# Refining a minibinder against a Bradyrhizobium DUF6894 protein

The target is a DUF6894 domain-containing protein from an unclassified Bradyrhizobium, and the sequence used here may be one domain of it.

Target sequence: MPQYRFDLIGELAARDITGHECMNDTEARRDGDLLAHRLVSEKPSLLSDRNFIIVRNDKGDEIYRAPLALH

Its site pairs an exposed strand edge and adjoining loops, around R15 to H20, with a helix face that mixes hydrophobic L35 and L39 with charged R38 and E42.

Starting binder, 93 residues: QRLNGRYNFKSPEEIEENKEVMRVVREALREEGLEFDKDLSTGSMSTSLLPGEPHPFTLFEFNAPDFDLMVAQEGGTLRIFLSVKTEEEILNQ

Modelled complex:
Amino acid sequence: MPQYRFDLIGELAARDITGHECMNDTEARRDGDLLAHRLVSEKPSLLSDRNFIIVRNDKGDEIYRAPLALH
Amino acid sequence: QRLNGRYNFKSPEEIEENKEVMRVVREALREEGLEFDKDLSTGSMSTSLLPGEPHPFTLFEFNAPDFDLMVAQEGGTLRIFLSVKTEEEILNQ
Repeated sequence: MPQYRFDLIGELAARDITGHECMNDTEARRDGDLLAHRLVSEKPSLLSDRNFIIVRNDKGDEIYRAPLALH
Repeated sequence: QRLNGRYNFKSPEEIEENKEVMRVVREALREEGLEFDKDLSTGSMSTSLLPGEPHPFTLFEFNAPDFDLMVAQEGGTLRIFLSVKTEEEILNQ
């Protein structure tokens, strides 16, 4: 399965050094949204319109931005 | 439910799982050219089980002089987020 990276950018910047395998870009976008939701739920200080999970494919291309927002 | 890493009492199985998490984290950092040579027992840990989710979501936060970590664990998945401090940031600590 293709590997994706889920980098945090904004007020806090952190690089995903593990990666995660997803079937396709659609699943990777869904995973990015779920991760963003769980991070905000667990660490509310991350909630901001400036903070995103950037979903990148194995070429390093950004395919999606998941905002760190409440759902 | 939140668990504070400094104050939680863990089963033998949970203790062994935490040691394995730290082993994986140290190996991943070494691959990034970073040594994890200090005890991170002073880091923070929080765990919650969101409604409708099959597994708890645990977030570990560890701070070192030259980098910061967030480690997210859910089920069998471990995600390591690394923030490497600049030389200026290190000197201002």

The binder's fourth strand, including I80 and L82, forms backbone hydrogen bonds with the target's R15 and I17. Its F57 and L59 lie against the target helix, while its glutamates reach the target's R15, R38 and K43.

Every structure here, and every gain, loss or tie, is a computational estimate rather than a measurement. Each round mutates the incumbent, the best design so far, and is compared with it. Mutations always refer to binder residues.

## Round 1: F57→Y and E74→D

Provided F57→Y and E74→D are present, the binder's predicted grip stays about the same. Tyrosine still rests on the target's R38 and E42, though no longer on L39. The shorter aspartate stops packing against that arginine but keeps the salt bridge. These conservative changes seem tolerable, and the incumbent stays.

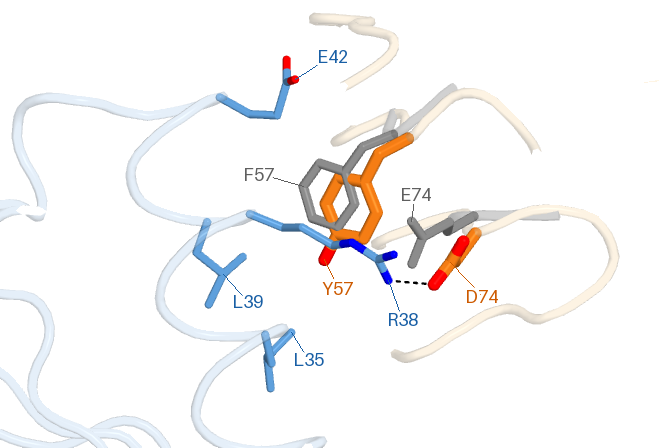
F57→Y and E74→D near the target's L35, R38, L39 and E42, with old side chains gray, new ones orange and target residues blue. Here and below, any dashes link polar atoms that lie close in one sampled model; a bond that most other predictions lack is treated as absent in the text.

## Round 2: L82→F

Bearing L82→F, the binder is predicted to bind far less strongly. Both residues hydrogen-bond through the backbone to the target's R15 and lean on I17, so the contacts do not explain the drop. The larger, rigid ring may fit poorly on this strand. Leucine is retained.

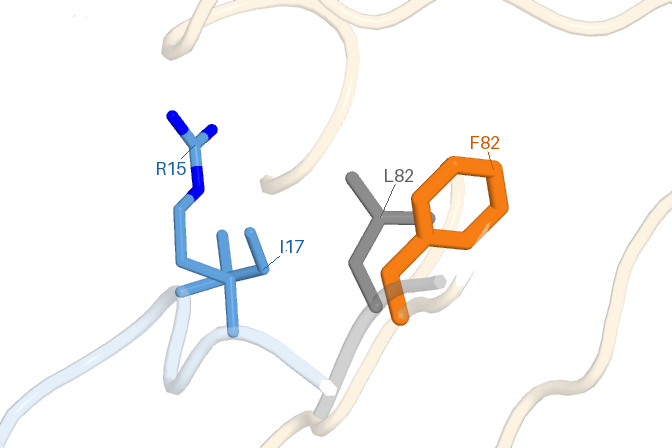
L82→F beside the target's R15 and I17.

## Round 3: L50→E

When you put L50→E into the binder, predicted affinity rises. This loop leucine lay against the target's S41, whereas glutamate only grazes H37, R38 and S41. No firm new bond accounts for the gain, but an acid plausibly suits this polar, positively charged patch. This design becomes the incumbent.

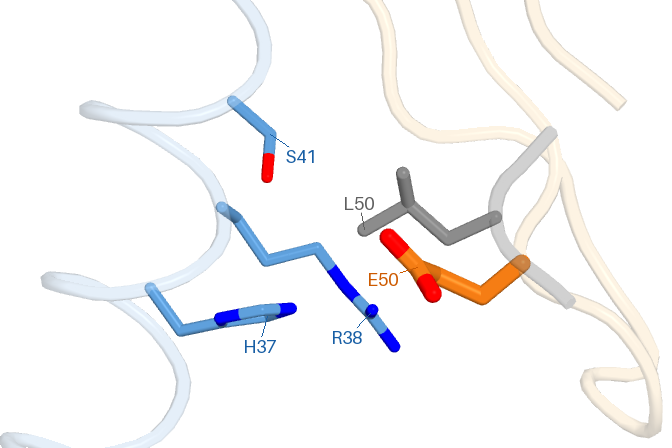
L50→E near the target's H37, R38 and S41.

## Round 4: N4→K

Our model suggests that N4→K hardly affects recognition of the target. The asparagine had no lasting contact, and lysine reaches the backbone of the target's S41. A hydrogen bond from a flexible side chain may barely repay the cost of displacing water. The mutation is not kept.

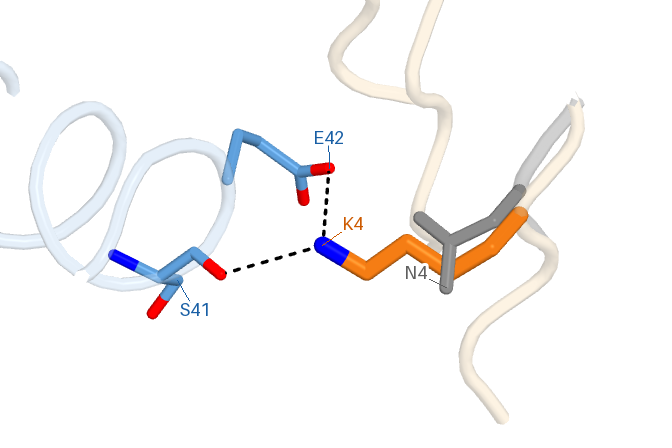
N4→K near the target's S41 and E42.

## Round 5: R2→E and D68→R

Together, R2→E and D68→R leave the modelled binder about as sticky as before. Position 2 gives up its hydrogen bond to the backbone of the target's S41, and position 68 makes no steady contact either way. That bond appears dispensable, and the incumbent stands.

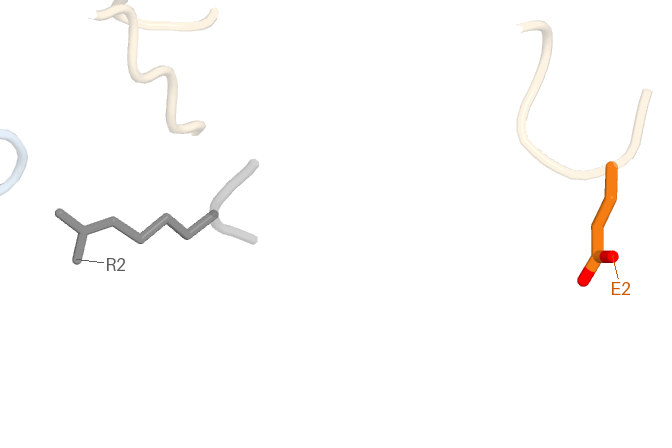
R2→E, with the old binder laid onto the new pose and no target residue close enough to draw.

## Round 6: L29→D and S83→E

With L29→D and S83→E present, the predicted hold loosens sharply. Before, L29 brushed the target's I17, while S83 hydrogen-bonded to the backbone of A13 and nestled against A14. Now the binder cannot be placed reliably. Charge may be unwelcome beside these nonpolar residues, but neither mutation can be singled out. Both are dropped.

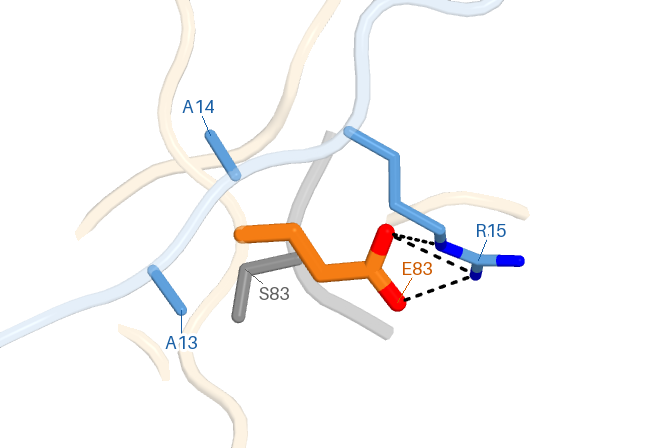
S83→E with the target's A13, A14 and R15.

## Round 7: R2→E, D66→Y and T77→V

Carrying R2→E, D66→Y and T77→V, the binder is expected to bind less strongly. Position 2 again loses its bond to the target's S41, position 66 stays out of contact, and position 77 still skims the target's H20. Round 5 tolerated R2→E, which casts suspicion on the other two, though their contacts offer no explanation. None is kept.

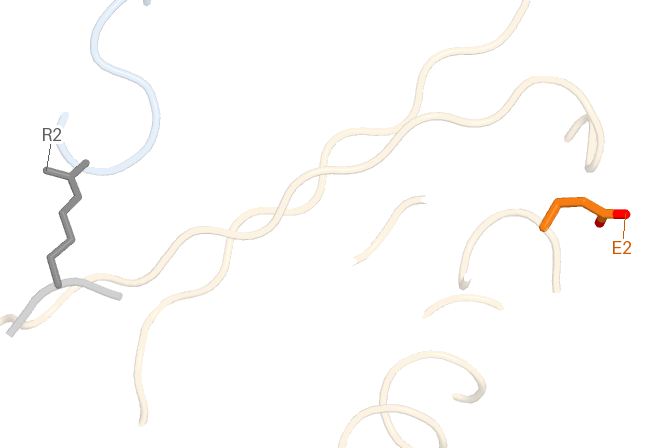
R2→E, with the old binder superimposed on the new pose and no target residue near enough to show.

## Round 8: F81→Y and S83→P

When you introduce F81→Y and S83→P, computed affinity falls steeply. Tyrosine hydrogen-bonds to the backbone of the target's F6 but leaves L35, which phenylalanine covered. Proline loses serine's bond to the target's A13, although the binder's V84 picks up a backbone bond there. The new bonds may be poor compensation for lost hydrophobic packing or a strand distorted by proline. The incumbent stays.

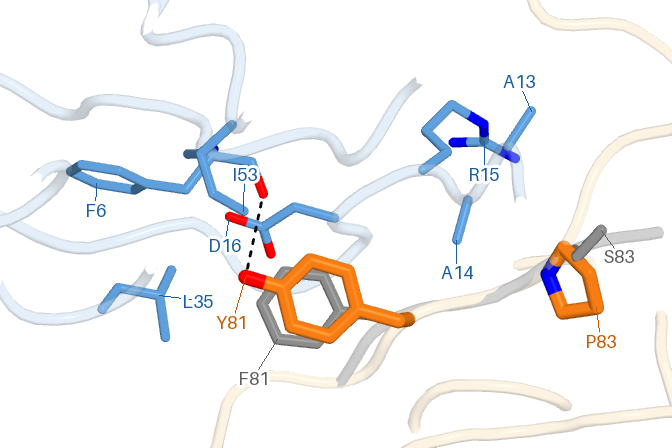
F81→Y and S83→P among target residues including F6, A13, A14, D16 and L35.

## Round 9: E53→N, E74→Q and F81→L

The model suggests that E53→N, E74→Q and F81→L together hinder recognition. Both neutral amides forfeit salt bridges to the target's R38, although the binder's E50 forms one instead. Leucine still touches the target's D16 but misses L35. Either loss could matter, and the set is discarded.

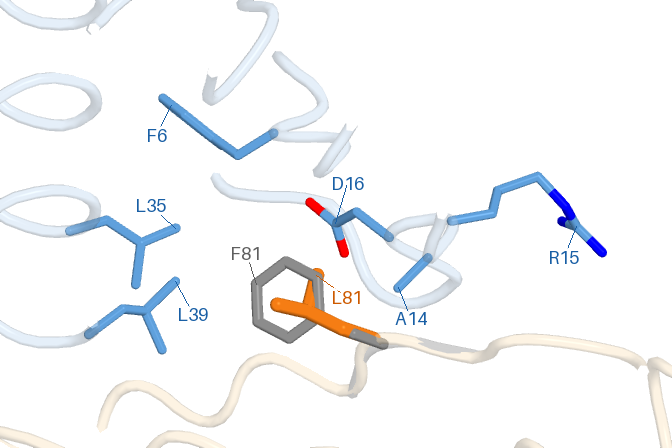
F81→L with the target's F6, A14, R15, D16, L35 and L39.

## Round 10: S41→V, N63→D and D68→R

In the prediction, S41→V, N63→D and D68→R make the binder stickier. None of these binder positions holds a steady target contact before or after, yet the binder's E50 gains a salt bridge to the target's R38. The effect may be indirect, through the binder's shape or charge, and no single mutation can claim it. All three join the incumbent.

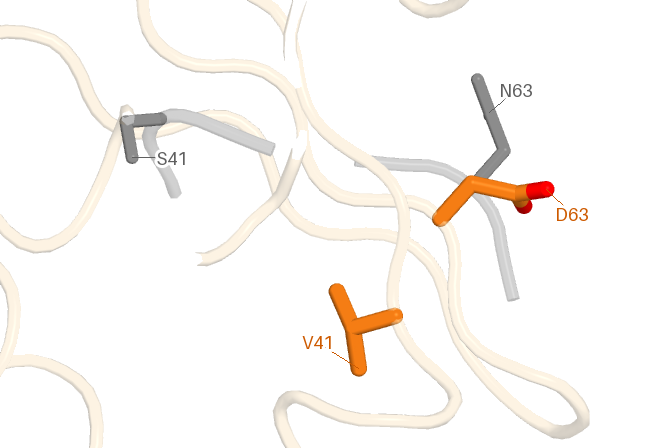
S41→V and N63→D, with the old binder laid onto the new pose and no target residue close enough to draw.

## Round 11: R2→Y, F57→Q and L82→T

Once R2→Y, F57→Q and L82→T are present, the modelled grip is much looser. Position 2 loses the target's S41 and a salt bridge to E42. Glutamine hydrogen-bonds to the target's R38 but abandons E42, and the binder's E50 loses its bonds to the target helix. Threonine keeps leucine's contacts. Trading two hydrophobic side chains for polar ones probably costs buried surface, and the incumbent remains.

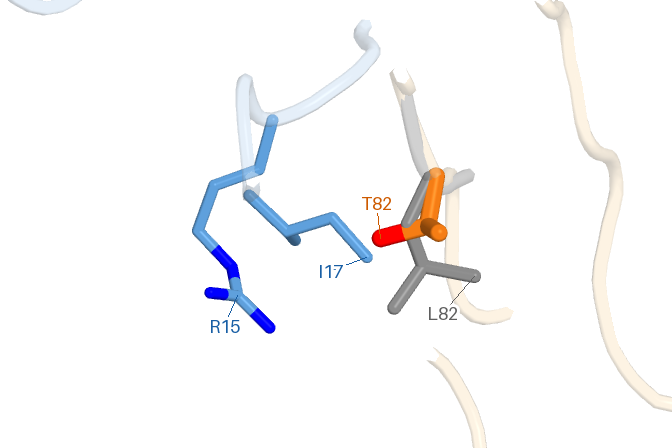
L82→T beside the target's R15 and I17.

## Round 12: R2→L and E32→K

Bearing R2→L and E32→K, the binder is predicted to bind more weakly. Position 2 again lets go of the target. Lysine still lies against the target's I17 but cannot replace glutamate's salt bridge to R15. Since losing R2 was tolerated in round 5, the charge reversal is the likelier cause. Neither mutation is kept.

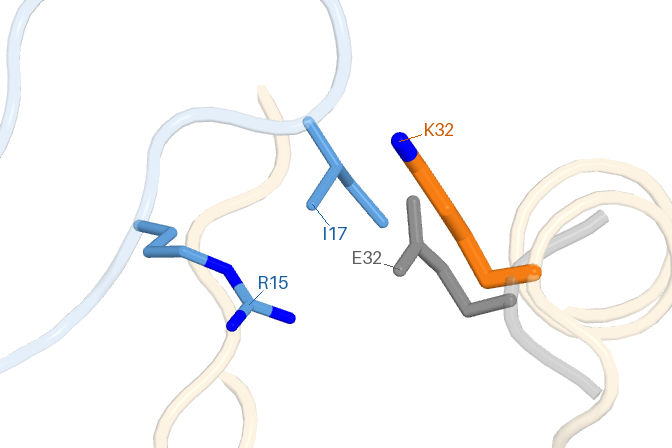
E32→K near the target's R15 and I17.

## Round 13: E61→T

When you put E61→T into the binder, predicted affinity holds roughly steady. The short threonine loses both the packing and the salt bridge with the target's K43. That ion pair seems to contribute little, as is common where water competes for charges. The incumbent is unchanged.

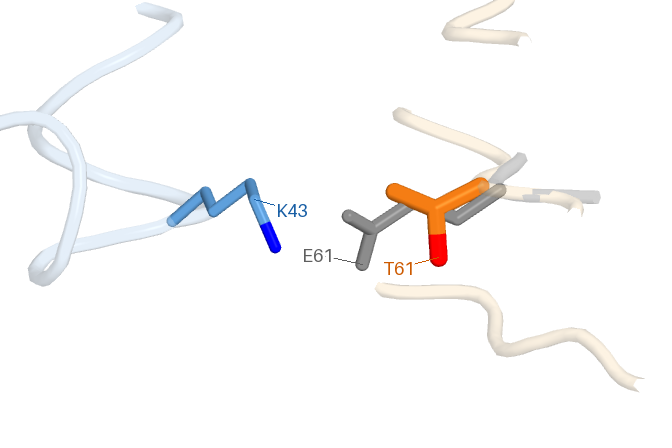
E61→T near the target's K43.

## Round 14: L59→E, E74→D and R79→G

Our model suggests that L59→E, E74→D and R79→G severely hinder recognition. Position 59 trades packing on the target's L39 and E42 for a like charge beside E42. Aspartate 74 loses the bridge to the target's R38. Glycine removes an arginine that lay across the target's H20 and L35 and paired with D31. Repulsion and lost packing are both plausible causes, and all three mutations are dropped.

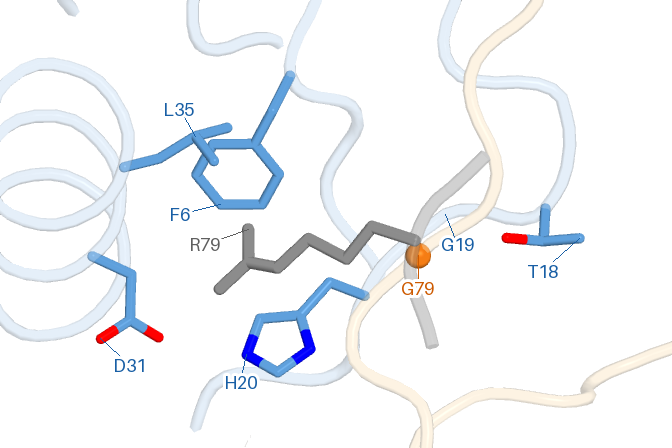
R79→G with the target's F6, T18, G19, H20, D31 and L35.

## Round 15: E50→D

E50→D renders the modelled binder neither clearly more nor less sticky. Aspartate keeps the salt bridge to the target's R38 but loses the hydrogen bond to H37. Charge appears to matter more than reach here. Glutamate stays.

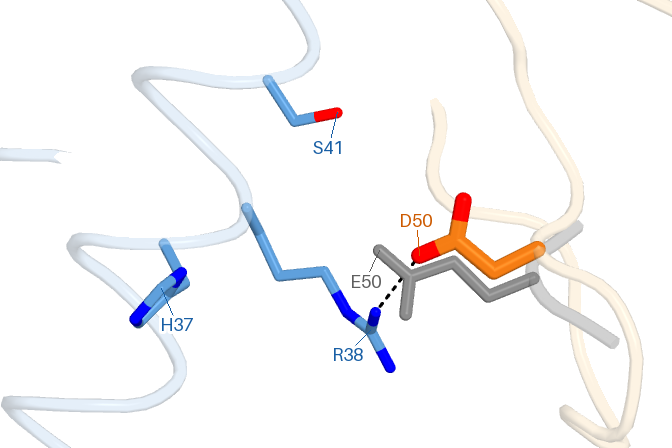
E50→D near the target's H37, R38 and S41.

## Round 16: E53→S and E61→Q

Provided E53→S and E61→Q are present, the predicted hold barely changes. Serine gives up the salt bridge to the target's R38, and glutamine swaps the bridge to K43 for a hydrogen bond. The binder's other acids may suffice for that arginine. The incumbent carries on.

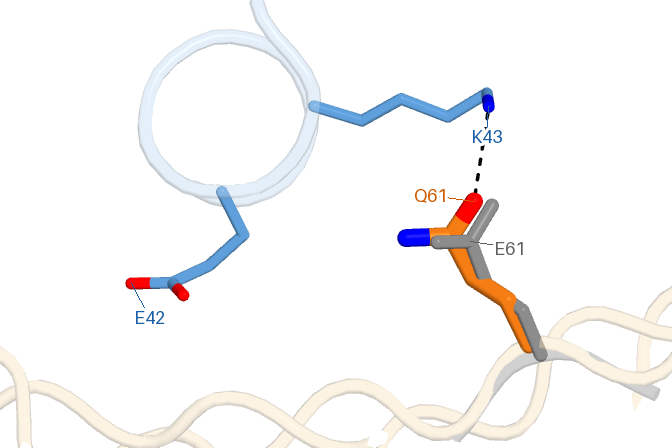
E61→Q beside the target's E42 and K43.

## Round 17: V71→I and E74→Q

Bearing V71→I and E74→Q, the binder is expected to bind more strongly. Position 71 has no steady target contact in either form, and glutamine merely grazes the target's R38, losing the salt bridge. Elsewhere, the binder's L3 settles on the target's T18, and A28 replaces E32 against the target's I17. Isoleucine may subtly repack the binder, or one acid fewer may ease crowding of charges. The mutations are not separated, and both are kept.

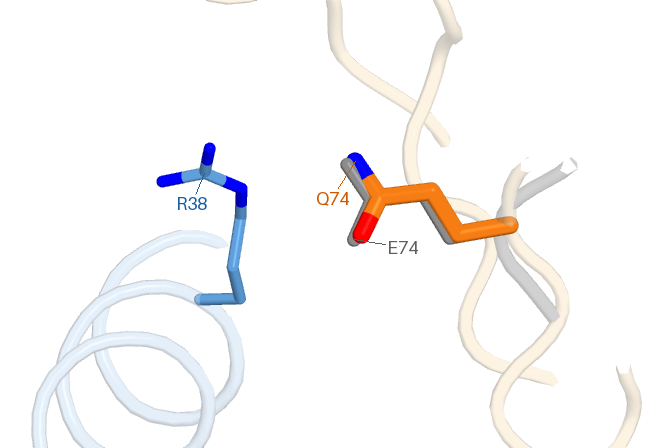
E74→Q near the target's R38.

## The resulting design

The round 17 design is the best overall, carrying S41→V, L50→E, N63→D, D68→R, V71→I and E74→Q. It is predicted to bind far better than the start, with a confidently modelled interface.

Final sequence: QRLNGRYNFKSPEEIEENKEVMRVVREALREEGLEFDKDLVTGSMSTSLEPGEPHPFTLFEFDAPDFRLMIAQQGGTLRIFLSVKTEEEILNQ

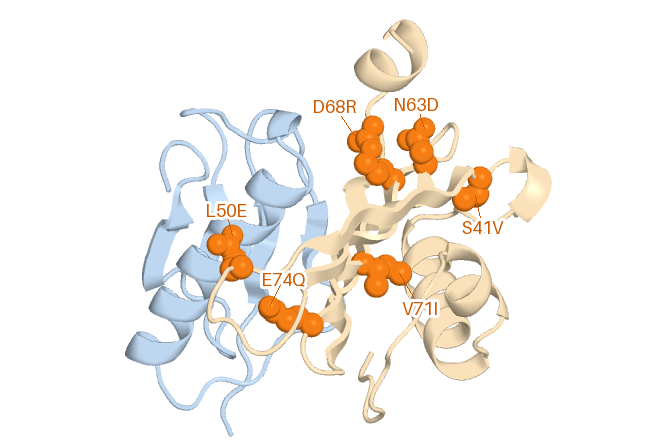
The whole final complex, with the target pale blue, the binder pale orange and side chains that differ from the start as orange spheres.

## What this target wants

The predictions favor preserving the binder's fourth strand, whose I80 and L82 pair with the target's I17 and R15. Leucine is preferred to phenylalanine at 82. Less certainly, because they changed only alongside other positions, the binder should keep F81 against the target's L35, a small polar S83 beside A13, and R79 reaching H20 and D31.

Against the target helix, the models favor an aromatic ring at binder position 57 and hydrophobic L59. The binder's S46 to S48, never mutated, hydrogen-bond to the target's E42. Acids are favored at position 50, near the target's H37 and R38, and probably at 32, opposite R15. The salt bridges from binder positions 53, 61 and 74 look individually expendable.

The predictions argue against an acid at binder position 59, a positive charge at 32, and proline, glycine or added negative charge along the pairing strand. They also reward some changes away from the interface, and show that an extra hydrogen bond alone need not improve a design.